Biochemist: The target is a bacterial SAM-dependent chlorinase/fluorinase: MPDSSRLITLLTDFGLEDHFVGVMKGVIAGIAPRARVVDITHEVQPFQVGQARYLLGESWRYFPARTIHVVVVDPGVGSERRGLLVEAGGQVFIGPDNGVLSDVLALPKAKVRELANRKLWLAKVSATFHGRDVFAPVAAHLAAGVTPAKAGKLITDARRLPVPAPVRTGKRFWTGEVLHVDRFGNLITNLAAAEFPELGRRRVVLKVGYELIEGLSPSYASAAPGAVVAVLGSGGTIEIAINQGRADRKLGVGAGSPVDLELV

The starting binder is a nanobody, numbered sequentially along its chain: EVQLVESGGGLVQPGGSLTLSCAASGFISSSDRHAWYRQAPGKKRELVAGIDGNLNTHYMDSVKGRFTISRDNAKNSVYLQMNSLRAEDTAVYYCATIGISEDHLLQVWGQGTLVTVSS

This is the structural model for those sequences.
Amino acid sequence: MPDSSRLITLLTDFGLEDHFVGVMKGVIAGIAPRARVVDITHEVQPFQVGQARYLLGESWRYFPARTIHVVVVDPGVGSERRGLLVEAGGQVFIGPDNGVLSDVLALPKAKVRELANRKLWLAKVSATFHGRDVFAPVAAHLAAGVTPAKAGKLITDARRLPVPAPVRTGKRFWTGEVLHVDRFGNLITNLAAAEFPELGRRRVVLKVGYELIEGLSPSYASAAPGAVVAVLGSGGTIEIAINQGRADRKLGVGAGSPVDLELV
Amino acid sequence: EVQLVESGGGLVQPGGSLTLSCAASGFISSSDRHAWYRQAPGKKRELVAGIDGNLNTHYMDSVKGRFTISRDNAKNSVYLQMNSLRAEDTAVYYCATIGISEDHLLQVWGQGTLVTVSS
């Protein structure tokens, strides 16, 4: 028998000022006292499903097999939206059926269930806090040994958000977008080096806000303080920053803003 | 080749108004982005206001509510209406355009026009 200690992660927009995260952890501790709880983040901007999708996508692969991820960014709580359990990538993902799990739904051999077994929920379910009443209890029961099949039936119609991909706009022109603004104000784009094999041998010009950026720099620090710079980030995409400053504020852009690329 | 010429700068009392104009000598595409920048003595150039082909606008915080950027494609011109001027608004104001010229992204700058706000 493998060690029954399971890892449960939490990714929410609740912040830490109020009791919401603490209460979710309390529910988990009551059902699965041996489970280890790890916070991915609670600082998702309120209701920003796309941001939670990005952050989950950048983090889940760093956790061991059989990890249970609980994602609660849930503008539709108390509505007719379903709760989901997704088995994919050797791990488990629990959250609302609102597109937040889109990237893991696309993994090979993903199994998707609606959360429908109320015996795994708290006895009283509010209209406003399914993280406490549904998602955390289901995750804890899985960590305590309940099988995913007991959570509900398989489904094939979970909501999926589109993949934000660059669009070719001319012979040497593409338009991408800012996917995420990190804590430092850096702009993380969807312009992936893998999709532009000529980046190493052709000159790059980017248009972001009202600025042109010529070329990619080897690092943020190679630019003068206050200068706008583009680098190839650790995730394999072009990132835009200001050395010792915030790119989002200086350029007047944020998530969803266009980023135009020319390969000269 | 596109050239940009600013006009309308001058001396004005605090609380006064000025309209800056930027005339383009070449073709300006409806997809081009236009902006006004300013540079005060001893300071770095900063973005004041911008406007795109869909007439979406952007303003720096200190001028929002006081300045209005606009464009007139028929006259090939961009304007900055400056109201409730303050001493801090004293600077050389530059018009800039980002667009495609000769199949390349280019940013073109005007020569600048001086605005002085003093009593």
């Amino acid at each position: 028998m493998p060690d029954s200690s399971r890892l449960i992660t939490l990714l929410t927009d609740f912040g830490l000022e109020d009791h919401f995260v603490g209460v979710m952890k309390g529910v988990i501790a009551g059902i699965a006292p041996r489970a280890r709880v790890v916070d991915i983040t609670h600082e998702v901007q309120p209701f920003q499903v796309g941001q939670a999708r990005y952050l989950l996508g950048e983090s889940w692969r760093y956790f061991p097999a059989r990890t249970i991820h609980v994602v609660v960014v849930d503008p539709g709580v108390g509505s007719e939206r379903r709760g989901l359990l997704v088995e994919a990538g050797g791990q488990v993902f629990i959250g609302p059926d609102n597109g937040v799990l889109s990237d893991v739904l696309a993994l090979p051999k993903a199994k998707v269930r609606e959360l429908a077994n109320r015996k795994l929920w708290l006895a009283k379910v509010s209209a406003t806090f399914h993280g406490r009443d549904v998602f955390a209890p289901v995750a804890a029961h899985l960590a305590a040994g309940v099988t995913p099949a007991k959570a509900g039936k398989l489904i094939t119609d979970a909501r999926r958000l589109p993949v934000p991909a660059p669009v070719r706009t001319g012979k040497r022109f593409w338009t991408g977008e800012v996917l995420h603004v990190d804590r430092f104000g850096n702009l993380i784009t969807n312009l992936a080096a893998a999709e532009f094999p000529e980046l190493g041998r052709r000159r790059v010009v980017l248009k972001v806000g009202y600025e042109l950026i010529e070329g990619l720099s080897p690092s943020y620090a190679s630019a003068a303080p206050g200068a706008v710079v583009a680098v190839l980030g650790s995730g394999g995409t072009i990132e835009i920053a200001i050395n010792q400053g915030r790119a989002d504020r200086k350029l007047g852009v944020g998530a969803g803003s266009p980023v135009d690329l020319e390969l000269v | 080749e596109v050239q940009l010429v600013e006009s309308g700068g001058g001396l004005v009392q605090p609380g006064g108004s000025l309209t800056l104009s930027c005339a383009a000598s070449g073709f300006i595409s409806s997809s081009d982005r236009h902006a006004w920048y300013r540079q005060a003595p001893g300071k770095k150039r900063e973005l004041v206001a911008g406007i795109d082909g869909n007439l979406n606008t952007h303003y720096m915080d200190s001028v929002k509510g006081r300045f209005t950027i606009s464009r007139d494609n028929a006259k090939n011109s961009v304007y900055l209406q400056m109201n409730s001027l303050r001493a801090e608004d004293t600077a050389v104001y530059y018009c800039a355009t980002i667009g495609i010229s000769e199949d390349h992204l280019l940013q073109v700058w005007g020569q600048g026009t001086l605005v002085t706000v003093s009593s």

Structural biologist: All structures and mutation effects here are inferred from computational predictions, not measured.

Biochemist: How would you label the binder mutation D103→H: beneficial, detrimental or neutral?

Structural biologist: Detrimental, by prediction. D103, in the binder's CDR3 loop, only grazes the target's F173 and E262, and with histidine there the binder cannot be placed reliably. Losing the negative charge or adding a ring may matter, but such faint contacts don't explain the decline.

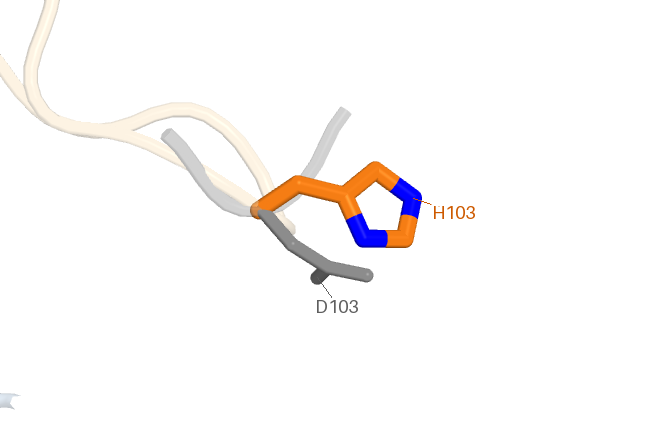
D103→H, with the old side chain gray and the new one orange; target residues, blue in close-ups, are too distant to be drawn here. Throughout, dashed lines are the polar contacts of just the one model drawn; some don't hold up in repeat predictions, and the text doesn't count them.

Biochemist: Does combining H34→W, H104→K and L105→E help or hurt?

Structural biologist: It hurts predicted binding badly. In CDR3, H104 hydrogen-bonds to the target's E262, while L105 lies against V205, K207, L212 and E262 and bonds to E262 through its backbone. H34, in CDR1, just brushes the target's Y210. The mutant has no dependable binding mode. Putting a charge in leucine's partly greasy site is a plausible cause, though the three mutations can't be separated.

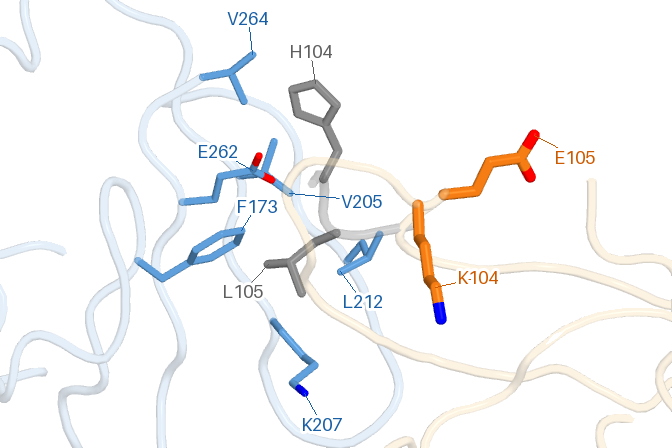
L105→E and H104→K, overlaid on the earlier design's pose, with target residues F173, V205, K207, L212, E262 and V264.

Biochemist: Is G50→D good or bad news for binding?

Structural biologist: Very bad news, according to the prediction. G50, in CDR2, makes slight contact with the target's Y210, and the aspartate mutant finds no convincing fit. Glycine has no side chain, so aspartate may crowd this spot or bring a charge where water cannot easily reach it.

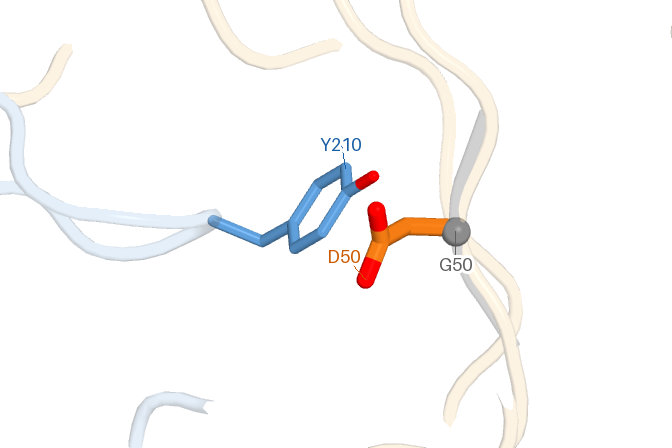
G50→D, superimposed on the earlier design's pose, beside the target's Y210.

Biochemist: If I drop R33→K from the panel, do I miss a better binder?

Structural biologist: No, it is predicted to bind about the same. R33, in CDR1, rests on the target's Y210 and hydrogen-bonds to the backbone of G209, and lysine does both too. Arginine's close approach to the target's K207, also positive, disappears without evident benefit. The starting sequence remains the best design so far.

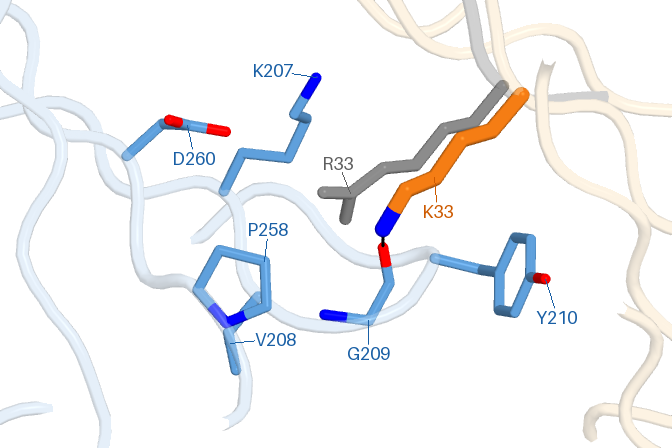
R33→K among target residues including K207, G209 and Y210.

Biochemist: Is it true that G50→N leaves binding unaffected?

Structural biologist: No, computed binding drops steeply. Where glycine sits lightly beside the target's Y210, asparagine yields no trustworthy complex. It is uncharged and about the size of aspartate, so charge alone can't explain both results. More likely this position has little room, or needs glycine's backbone flexibility.

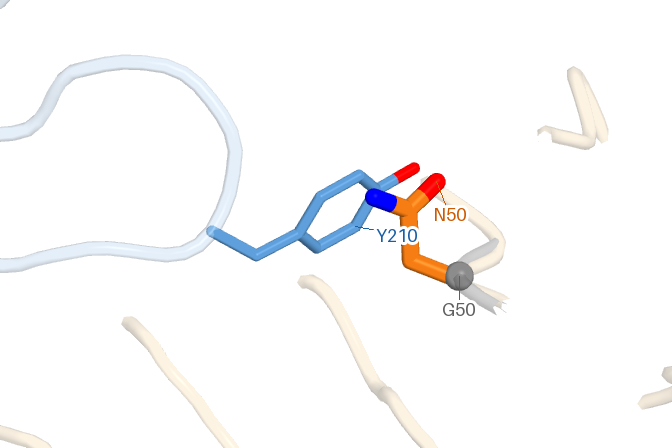
G50→N, laid over the earlier design's pose, with the target's Y210.

Biochemist: Would swapping the best design so far for the Q107→V mutant improve our hit?

Structural biologist: No, that is a large predicted setback. Q107, in CDR3, hydrogen-bonds to the backbone of the target's Y210 and leans on L212. The mutant's placement is uncertain, but valine is short and its side chain cannot hydrogen-bond, so I suspect this position needs reach and a polar tip.

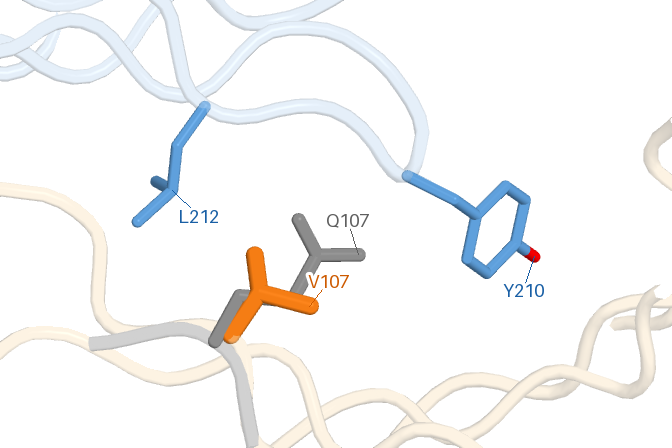
Q107→V, overlaid on the earlier design's pose, with target residues Y210 and L212.

Biochemist: Which label fits I51→W, D52→F and I100→Y together: beneficial, detrimental or neutral?

Structural biologist: Strongly detrimental, as modelled. I51 and D52, in CDR2, skim the target's Y210, and I100, in CDR3, sits against its F173. With all three aromatic, no clear bound arrangement emerges. The extra bulk may distort the loops or crowd the interface, but no single mutation can be blamed.

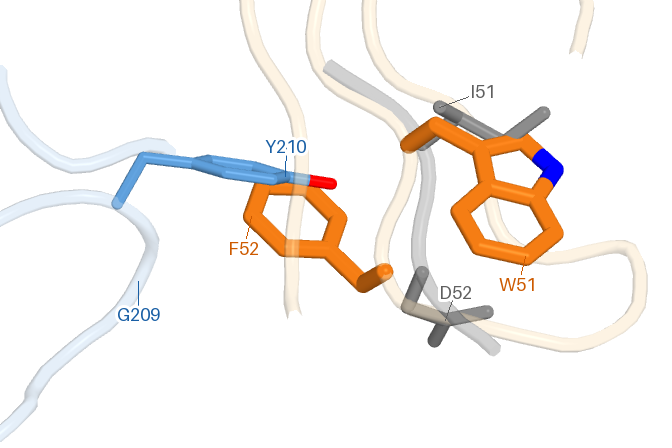
D52→F and I51→W, superimposed on the earlier design's pose, with target residues G209 and Y210.

Biochemist: Does H104→N help or hurt?

Structural biologist: It is expected to hurt a great deal. The binder's histidine both presses against the target's E262 and hydrogen-bonds to it, whereas the mutant has no reliable position on the target. Asparagine can hydrogen-bond too, which suggests that the ring's shape and reach matter beyond simple polarity.

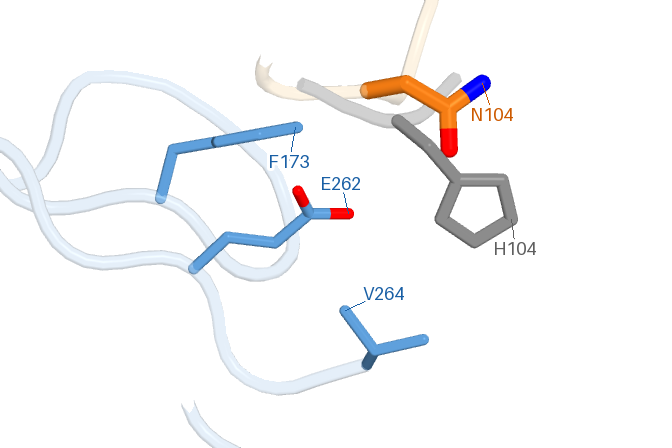
H104→N with target residues F173, E262 and V264.

Biochemist: What is the news for G50→M, I98→L and H104→D combined, good or bad?

Structural biologist: Bad, with predicted binding far weaker. I98, in CDR3, nestles against the target's K207, Y210, E211 and L212, while G50 borders Y210 and H104 engages E262. The new contacts can't be read with confidence. Methionine adds bulk, leucine shifts a branch point, and aspartate could repel E262, so any of them might contribute.

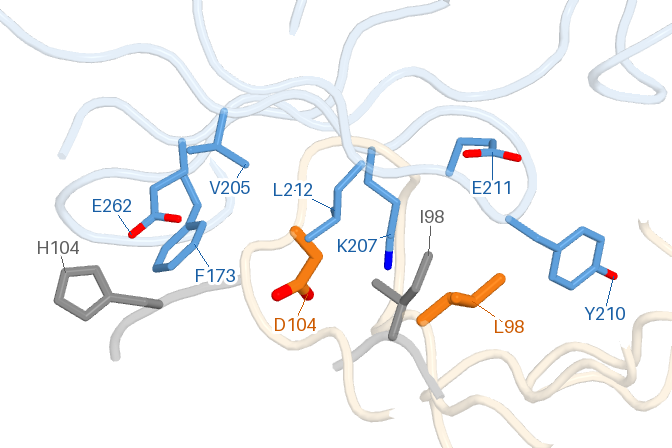
I98→L and H104→D, laid over the earlier design's pose, with target residues including K207, Y210, E211, L212 and E262.

Biochemist: Would leaving I98→Y off the panel mean missing a better binder?

Structural biologist: No, drop it; modelled binding declines sharply. Isoleucine fits against the target's K207 and the stretch from Y210 to L212, but tyrosine gives no credible complex. Its long, rigid ring is probably too much for that space. The starting sequence is still the best design so far.

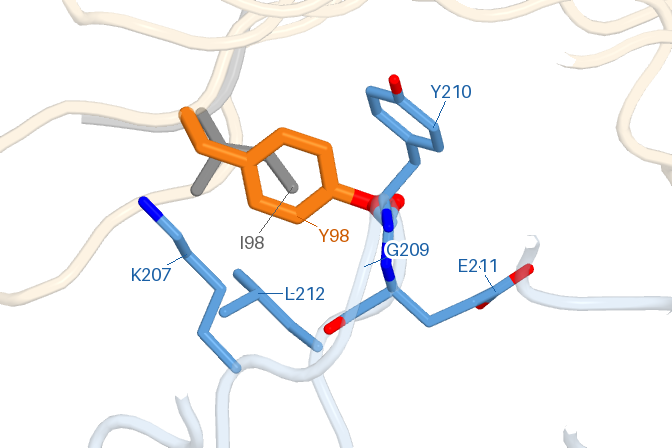
I98→Y with target residues K207, G209, Y210, E211 and L212.

Biochemist: Would binding be unaffected by L106→R?

Structural biologist: No, it is predicted to rise, and this mutant becomes the best design so far. At this CDR3 position, leucine and arginine alike only brush the target's L212, so the contacts don't account for the gain. A charged side chain may simply suit a spot at the edge of the interface.

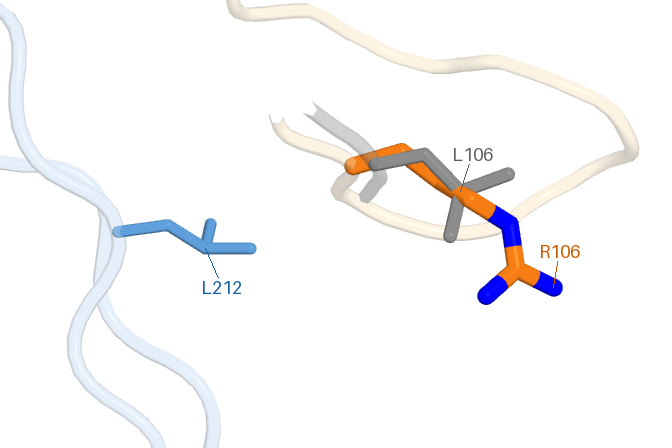
L106→R near the target's L212.

Biochemist: Keeping R106, would switching to a mutant with R33→K, H34→L and S101→V improve our hit?

Structural biologist: Yes, it is a predicted improvement, and all three carry forward. K33 stays against the target's Y210, without arginine's closeness to the like-charged K207 or its hydrogen bond to G209. L34 grazes Y210 as histidine does, and CDR3 position 101 has no consistent target contact either way. Elsewhere, framework K44 loses its hydrogen bond to the backbone of the target's P225, and the binder's L105 no longer rests on K207. None of this clearly explains the gain. R33→K alone is neutral in the starting design, so the other mutations or the combination may help shape the loops.

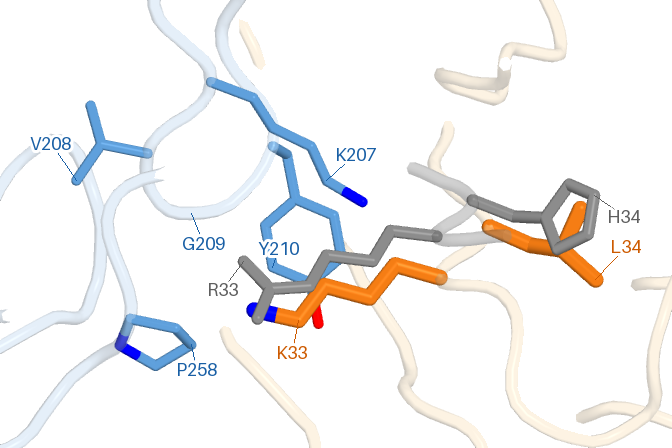
R33→K and H34→L with target residues K207, V208, G209, Y210 and P258.

Biochemist: On that background, is Q107→Y beneficial, detrimental or neutral?

Structural biologist: Beneficial in the prediction, making this the best design so far. In this background the binder's glutamine only leans on the target's L212. Tyrosine keeps that contact and adds hydrogen bonds to E211 and the backbone of L212, while the binder's K33 settles against G209. A broad ring ending in a hydroxyl plausibly supplies the reach and polarity that valine lacks.

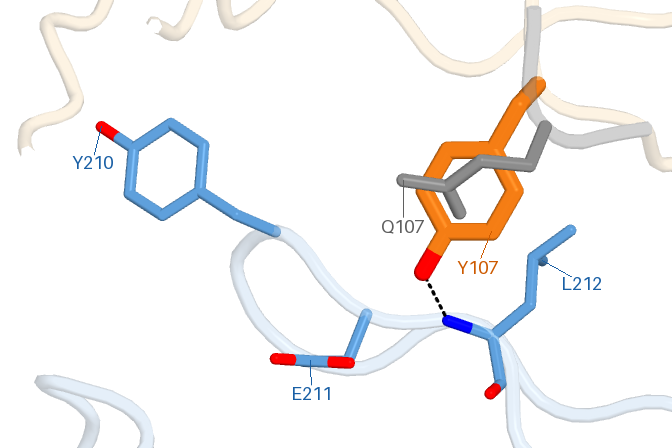
Q107→Y with target residues Y210, E211 and L212.

Biochemist: With Y107 in place, does L34→V help or hurt?

Structural biologist: Neither; expected binding is about the same, so L34 stays. Both side chains make only marginal contact with the target's Y210, and the binder's K33 loses its contact with G209 at no apparent cost. Either aliphatic residue seems acceptable here.

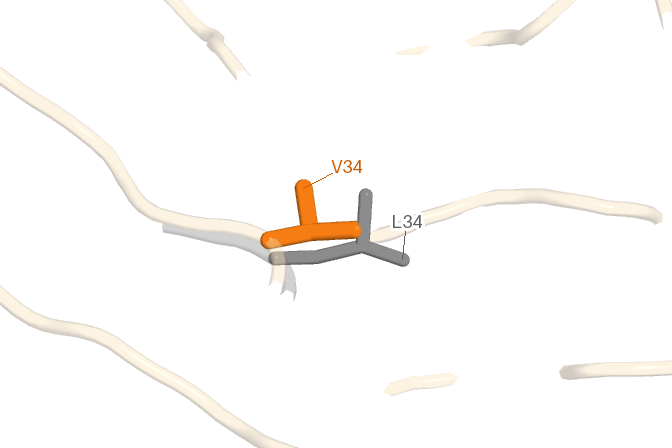
L34→V, with no target residue near enough to be drawn.

Biochemist: Which design ranks highest overall?

Structural biologist: The one carrying R33→K, H34→L, S101→V, L106→R and Q107→Y, which has a confidently modelled interface and is predicted to bind far better than the start: EVQLVESGGGLVQPGGSLTLSCAASGFISSSDKLAWYRQAPGKKRELVAGIDGNLNTHYMDSVKGRFTISRDNAKNSVYLQMNSLRAEDTAVYYCATIGIVEDHLRYVWGQGTLVTVSS

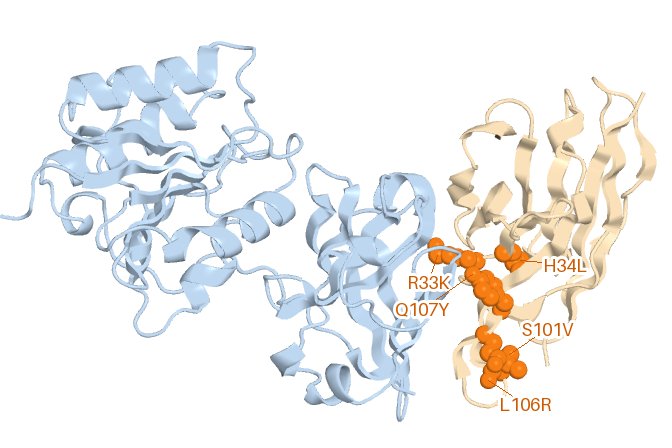
The whole final complex, with the target pale blue, the binder pale orange and side chains that differ from the start as orange spheres.

Biochemist: What does this target want from a binder?

Structural biologist: The predictions favor surrounding the target's Y210. The binder's K33, A35, L47, H58 and I98 gather around it, while Y37 and the backbone of I51 supply hydrogen bonds. CDR3 also covers neighboring strands, with I100 on the target's F173, L105 on V205 and E262, H104 bonded to E262, and Y107 bonded to E211 and L212. Salt bridges join the binder's D61 and D103 to the target's R249 and R172, respectively.

In the binder, they favor glycine at 50, a compact branched hydrophobe at 98, aspartate at 103, histidine at 104 and a long side chain with a polar tip, such as tyrosine, at 107. Aliphatic residues at 100 and 105 look sensible, though neither is varied alone. Position 33 accepts lysine or arginine, and arginine is preferred to leucine at 106 for unclear reasons. The predictions argue against adding a side chain at 50, putting a bulky ring at 98, or shortening the hydrogen-bonding residues at 104 and 107.